# A minibinder against lactoylglutathione lyase

The target was lactoylglutathione lyase from Pseudomonadota, possibly a single domain of it: MLTDLGCTFHHIGIACRDLDAEQAYWEVLGYSLESPEFEDPIQRVRGRFLTGPGPRLELLAPSAEGSPVEGVLKRRTKMYHQAFETREFDRTLAALEDTGARRTAEPAPAIAFGGRRIVFLFLPNGNIIEIVEAA

The starting design was a minibinder of 82 residues: RSLGERVFSDDDLDRILRGGLRYVRAQRRAAGDDDDDDDEELIEDVLAWARNWFENLLDYLGIDDPAVLDYAMRGIEKRARR

Here is the predicted structure of the unmutated complex.
Amino acid sequence: MLTDLGCTFHHIGIACRDLDAEQAYWEVLGYSLESPEFEDPIQRVRGRFLTGPGPRLELLAPSAEGSPVEGVLKRRTKMYHQAFETREFDRTLAALEDTGARRTAEPAPAIAFGGRRIVFLFLPNGNIIEIVEAA
Amino acid sequence: RSLGERVFSDDDLDRILRGGLRYVRAQRRAAGDDDDDDDEELIEDVLAWARNWFENLLDYLGIDDPAVLDYAMRGIEKRARR
Repeated sequence: MLTDLGCTFHHIGIACRDLDAEQAYWEVLGYSLESPEFEDPIQRVRGRFLTGPGPRLELLAPSAEGSPVEGVLKRRTKMYHQAFETREFDRTLAALEDTGARRTAEPAPAIAFGGRRIVFLFLPNGNIIEIVEAA
Repeated sequence: RSLGERVFSDDDLDRILRGGLRYVRAQRRAAGDDDDDDDEELIEDVLAWARNWFENLLDYLGIDDPAVLDYAMRGIEKRARR
């Protein structure tokens, strides 16, 4: 399914409360900051991308009341979502929903991606994935 | 309309049940429980899956109103028993 829809890996999302502390330990493991910190008032998160010996990481902390990262931290989950980028955004969303995945909100522009749309989906197996619209 | 009705449409609940049934059946096959001569046992497994699944989703959405979980669970059970 995902390959046929042109989906390619983008990042693993990591929940935290303190971006400085989280980044510092990943740097011990060989990761580096990829770009300056972003804040997204729509998604209600602050975040940083790290690159290193493994997959790209997106560190995410709550930035406002109602941030979805609060629920992730409440359940003590750290690595909580995998993100895919695709040129077939609407088809990918529809295909995933046909399998029983549920969007957590309507697609919205994301500052982390220069205003490209994102959507999170909660899967029947309890995992969360993110779909990012390709440029 | 109640908050539960605003959060979960009828289409949502239909899709969630369909995906949940597929997932629960796959789990039962992997565990060696593929011989189920009682539909009630399948329904009980689906409802247990659904409760945990909705609890996690509602935590993610920041919704802690127990009436929303109750609405979703009643909706799934009603559909599963059709």

The site on the target included the hydrophobic strand residues F122, L123 and I128, together with P124 and N125 in a loop. Another loop supplied G100, R102, R103 and T104, while helices contributed P68, V72, R75 and the stretch from E97 to T99. The binder faced this surface mainly with its second and third helices. All structures and outcomes here were computed, with no binding measurements behind them. Each step made one or two swaps in the best design so far and was judged against it.

## Helix 3 and its neighbours

Step 1 applied V7F and L61F, and binding was predicted to weaken sharply. In helix 1, binder residue 7 kept its hydrogen bond to target R102, a backbone interaction that needs no particular side chain. In helix 3, F61 lay against target T104 as the leucine had. The contacts did not explain the drop, and neither swap could be singled out. The starting design was retained.

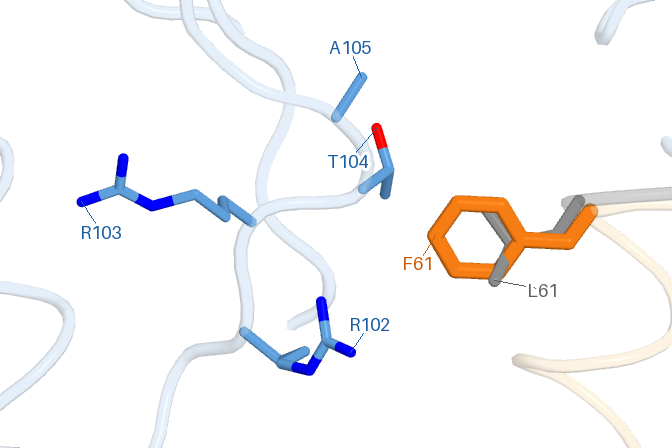
L61F beside target R102, R103, T104 and A105, with the old side chain in gray, the new one in orange and target residues in blue. Throughout, dashed lines are the polar contacts of just the one model drawn; some don't hold up in repeat predictions, and the text doesn't count them.

Step 2 combined N56Q and Y60L, which the model suggested left affinity higher than before. Both sat in helix 3. Q56 still rested on target R75 and F122, though without the asparagine's hydrogen bond to R75. Y60 had touched target P68, V72, T104 and I128; the smaller leucine kept I128 and picked up F122. Binder D59 also settled against target K74. Leucine may have suited the hydrophobic strand surface better, but the swaps were not tested separately. Both were carried forward.

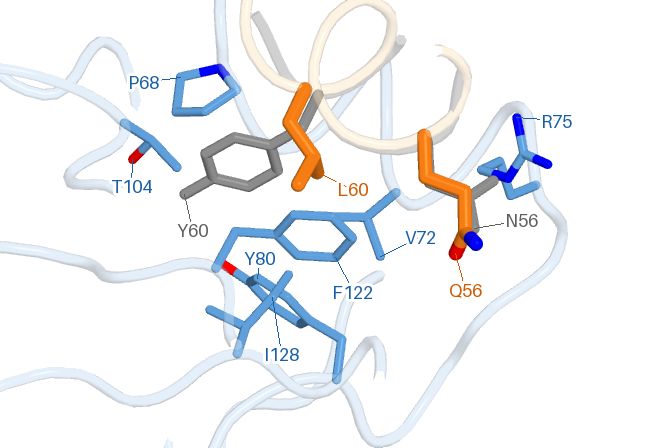
N56Q and Y60L among target P68, V72, R75, T104, F122 and I128.

In step 3, D12I and W53F made a far poorer predicted binder than the best design so far. In helix 2, I12 touched target R102 but could not replace the aspartate's salt bridge. In helix 3, F53 stayed on target F122, L123 and P124, yet lost R102 and, lacking tryptophan's ring NH, the hydrogen bond to the L123 backbone. Binder V7 and F8 also let go of R102, and D59 no longer rested on target K74. Either swap could have been costly, and neither was kept.

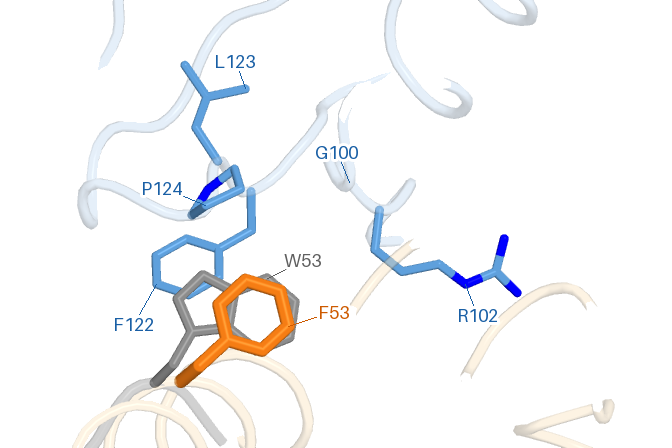
W53F with target G100, R102, F122, L123 and P124.

Step 4 tried W49M alone, and the computed outcome was a likely looser binder. From helix 3, W49 had both covered target P124 and hydrogen-bonded to its backbone. Methionine made no lasting target contact, and binder F8 slipped off target R102. An indole offers a flat face to a proline ring and a donor to a carbonyl, and the loss of these probably accounted for the result. W49 stayed.

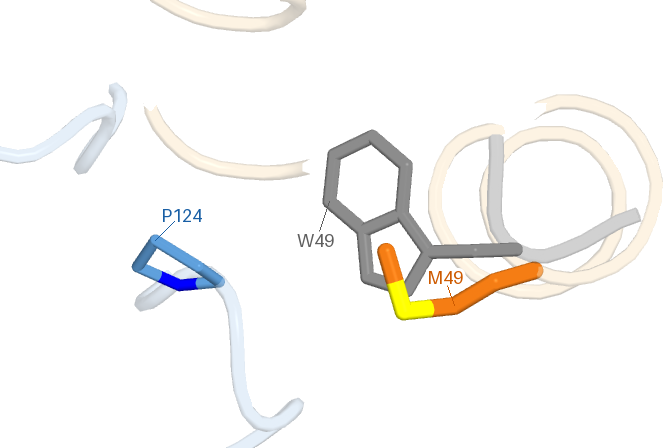
W49M next to target P124.

When I16V and L61V were applied in step 5, binding was expected to weaken greatly. I16, in helix 2, had only grazed target G100, and valine there had no stable contact. V61 still reached target T104. Both swaps shortened a hydrophobic side chain and may have loosened packing at the interface or within the binder, although the contacts showed little change. The pair was discarded.

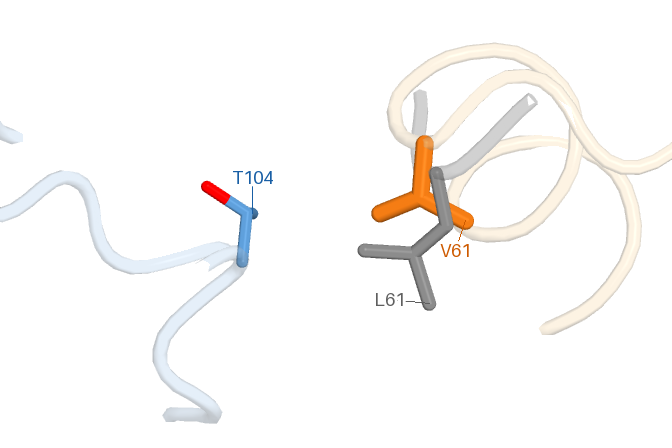
L61V next to target T104.

For step 6, the model suggested that L61H left affinity much lower. Histidine still lay against target T104, but binder D59 lost its salt bridge to target R75 and its packing against K74. This single swap showed that position 61 was sensitive and that merely touching T104 was not enough. A rigid, polar ring may have fitted poorly enough to disturb the seating of helix 3. Leucine was retained.

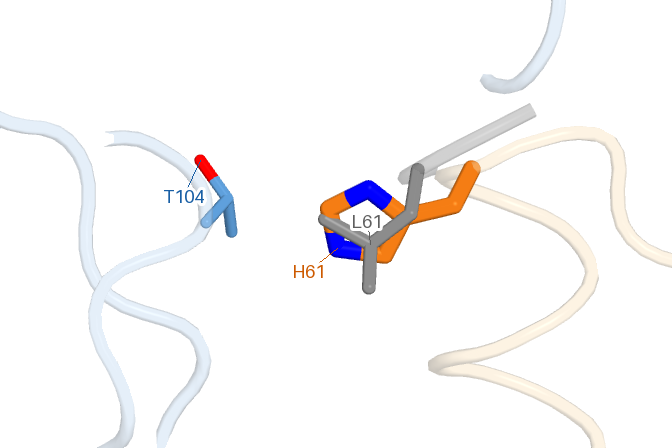
L61H alongside target T104.

## Helix 2, the acidic loop and the strand face

In step 7, D12W and G19F, both in helix 2, produced a far poorer binder by prediction. W12 spread across target E97, G100, A101 and R102 at the expense of the salt bridge. F19 rested on target P124, which glycine had only brushed. Binder I16 and W53 gained interactions with P124, and L60 reached target T104, but binder Y23 left P124, while F8 and W53 left R102. The new bulk apparently displaced better interactions than it supplied, and both swaps were dropped.

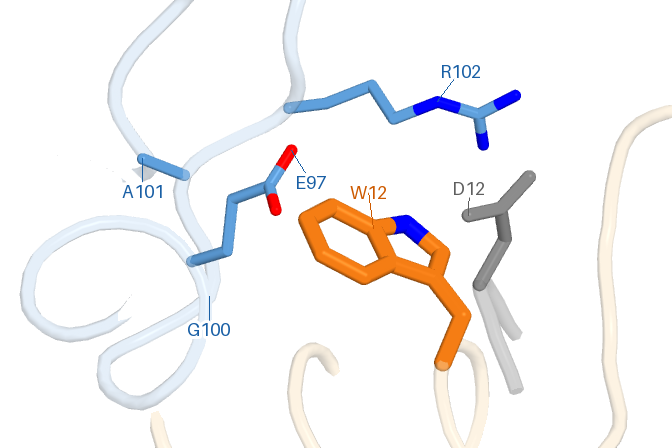
D12W with target E97, G100, A101 and R102.

Step 8 introduced D39E and A80V, with predicted binding on par with the best design so far. Binder residue 39 sat in a loop and residue 80 in helix 4. Neither engaged the target steadily before or after, which plausibly explained why these conservative changes mattered so little. They were not adopted.

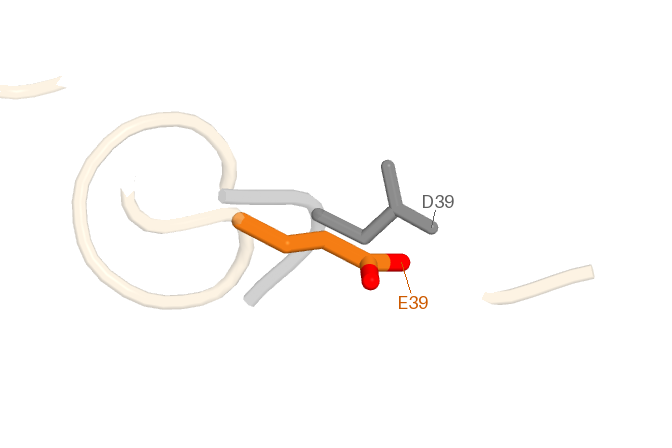
D39E, with no target residue near enough to be drawn.

With L57S and L60R in step 9, binding was predicted to weaken severely. In helix 3, L57 had lain against target R102 and F122, and L60 against target F122 and I128. The variant could not be placed reliably on the target, so its contacts were unknown. A small polar residue and a charged one were probably poor cover for this hydrophobic patch, though their separate effects were unresolved. Both leucines stayed.

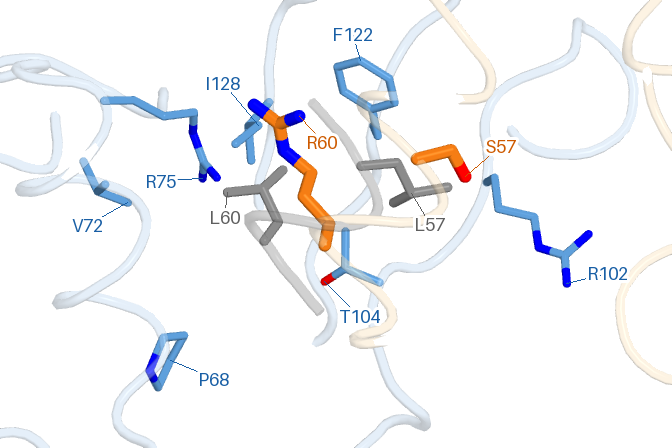
L57S and L60R with target V72, R75, R102, T104, F122 and I128.

In step 10, the model suggested that D36G left affinity about where it was. This binder loop position had no persistent target contact as either aspartate or glycine. Removing a charge and adding backbone freedom there seemed to be tolerated, but brought no advantage, and D36 was retained.

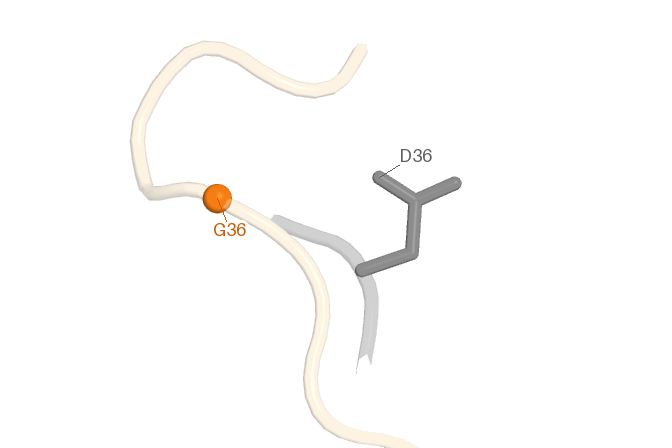
D36G, with the old binder laid onto the new pose and no target residue close enough to draw.

## Along the target from E97 to T104

In step 11, D12F and R22M gave a far poorer predicted binder. Within helix 2, D12 had formed the salt bridge to target R102, whereas R22 had only skimmed target D98 and T99. No trustworthy pose emerged for the variant. Loss of the charge pair was a reasonable suspect, as in steps 3 and 7, but R22M may also have contributed. Neither swap was kept.

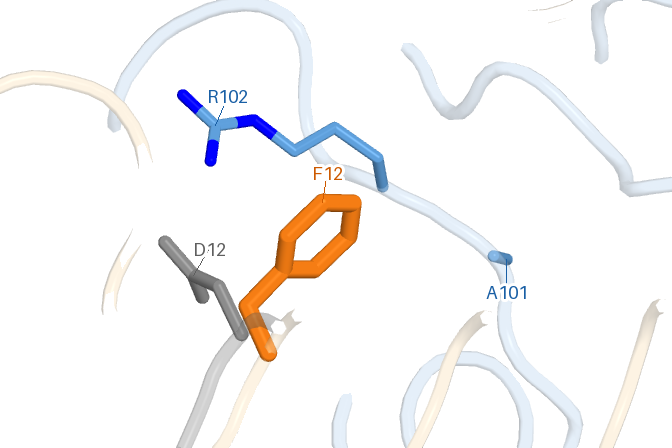
D12F beside target A101 and R102.

Step 12 tried L61M, and the computed outcome was a likely tighter binder. Methionine preserved the contact with target T104, and the neighbouring binder L60 now reached T104 too, although D59 stopped packing against target K74. Being hydrophobic, unbranched and flexible, methionine may have adapted to this spot better than leucine did. That reading also fitted the results with histidine, phenylalanine and valine, though the latter two had come with other swaps. M61 joined Q56 and L60 in the best design so far.

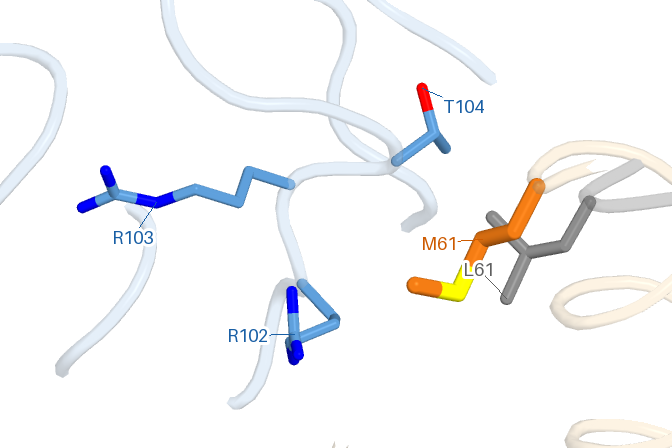
L61M with target R102, R103 and T104.

When I16K and M61V were applied in step 13, modelled binding weakened greatly. Where I16 had made only glancing contact, K16 pressed against target G100 and R102 and hydrogen-bonded to the backbone of A101. V61 remained on target T104, but binder Y23 lost its packing on target P124, as did Q56 on target R75. A positive charge near R102 may have been unfavorable, or valine may have fitted poorly, as suspected in step 5. The pair was rejected.

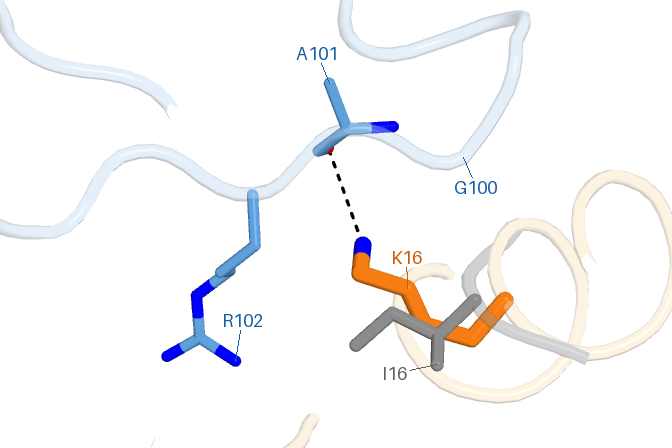
I16K beside target G100, A101 and R102.

For step 14, the model suggested that L57F left affinity lower than before. The ring kept leucine's contacts with target R102 and F122 and added T104. Elsewhere, binder Q56 exchanged packing on target R75 for a hydrogen bond, D59 lost its salt bridge to R75, and F8 came away from R102. The larger side chain seemed to gain contact at the expense of other positions, and L57 was kept.

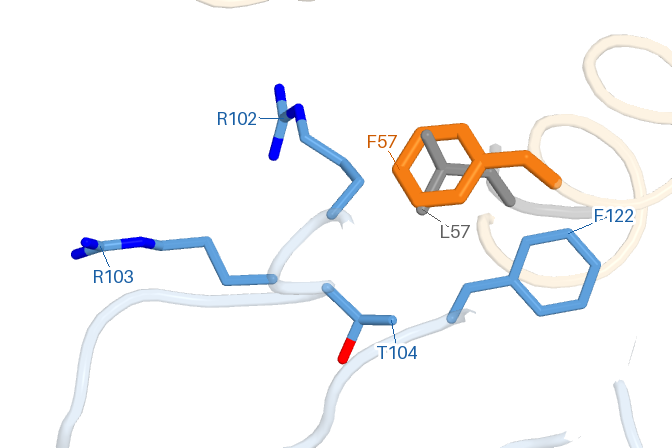
L57F among target R102, R103, T104 and F122.

In step 15, R18K made a binder predicted to be roughly equivalent to the best design so far. R18, in helix 2, had formed a salt bridge with target D98, while lysine held no steady contact. This bridge therefore appeared to contribute little, as is common for charge pairs exposed to water. The arginine remained.

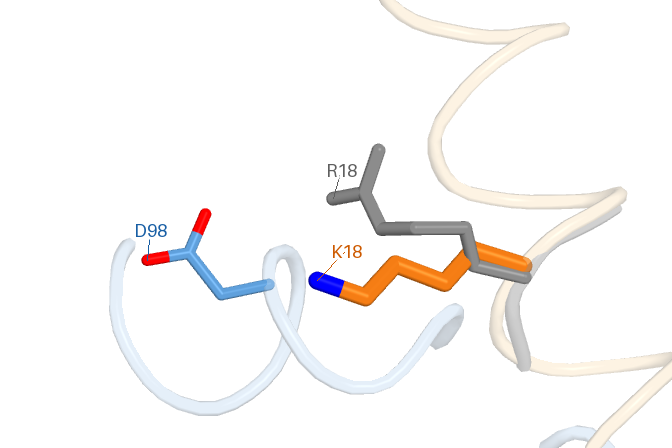
R18K next to target D98.

Step 16 paired D12H with R15Q, and the prediction was a much looser binder. In helix 2, H12 still lay against target R102 and hydrogen-bonded to it, but the salt bridge was gone, as was the contact from binder F8. Q15 rested on target D98, where R15 had lightly touched E97, D98 and G100. A hydrogen bond was probably no substitute for the charge pair, although R15Q could have shared responsibility. Neither swap was carried forward.

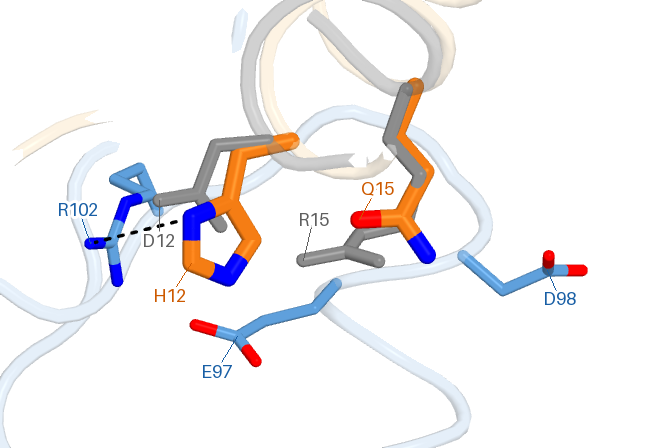
D12H and R15Q with target E97, D98 and R102.

## The whole interface

The best design overall carried N56Q, Y60L and L61M: RSLGERVFSDDDLDRILRGGLRYVRAQRRAAGDDDDDDDEELIEDVLAWARNWFEQLLDLMGIDDPAVLDYAMRGIEKRARR

It was predicted to bind far better than the starting design, and its interface was modelled with confidence.

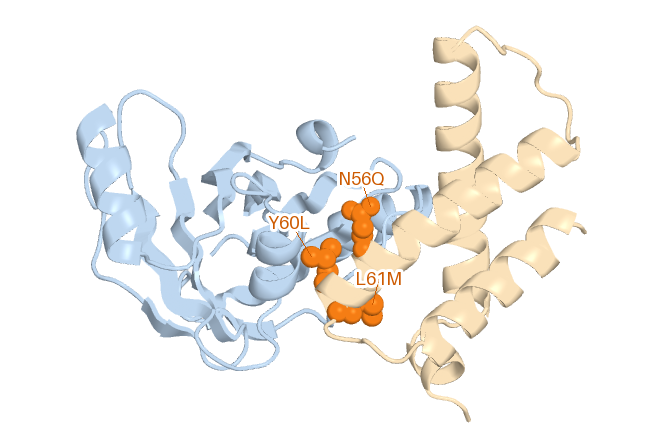
The final complex, with the target in pale blue, the binder in pale orange and the side chains changed by N56Q, Y60L and L61M as orange spheres.

The predictions favored a hydrophobic face on binder helix 3, with side chains of particular shapes. Tryptophans at 49 and 53 covered the target around P124 while hydrogen-bonding to its backbone. Leucines at 57 and 60 lay over target F122, with L60 extending to I128, and flexible methionine at 61 was the best residue tried against target T104. Alongside them, binder Q56 and D59 engaged target R75.

The predictions also favored an aspartate at binder position 12, paired with target R102 and supported by binder V7 and F8. Every variant lacking it fared far worse, though each carried a second swap. By contrast, the bridge from binder R18 appeared dispensable, and the swaps at 36, 39 and 80 made little difference.

On this evidence, the binder changes to avoid were removing the charge at 12, replacing either interface tryptophan, putting polar residues on the hydrophobic face, and introducing a ring at 57 or a ring or valine at 61. Added contacts were a poor guide to predicted binding when they came at the cost of the existing ones around target R102 and P124.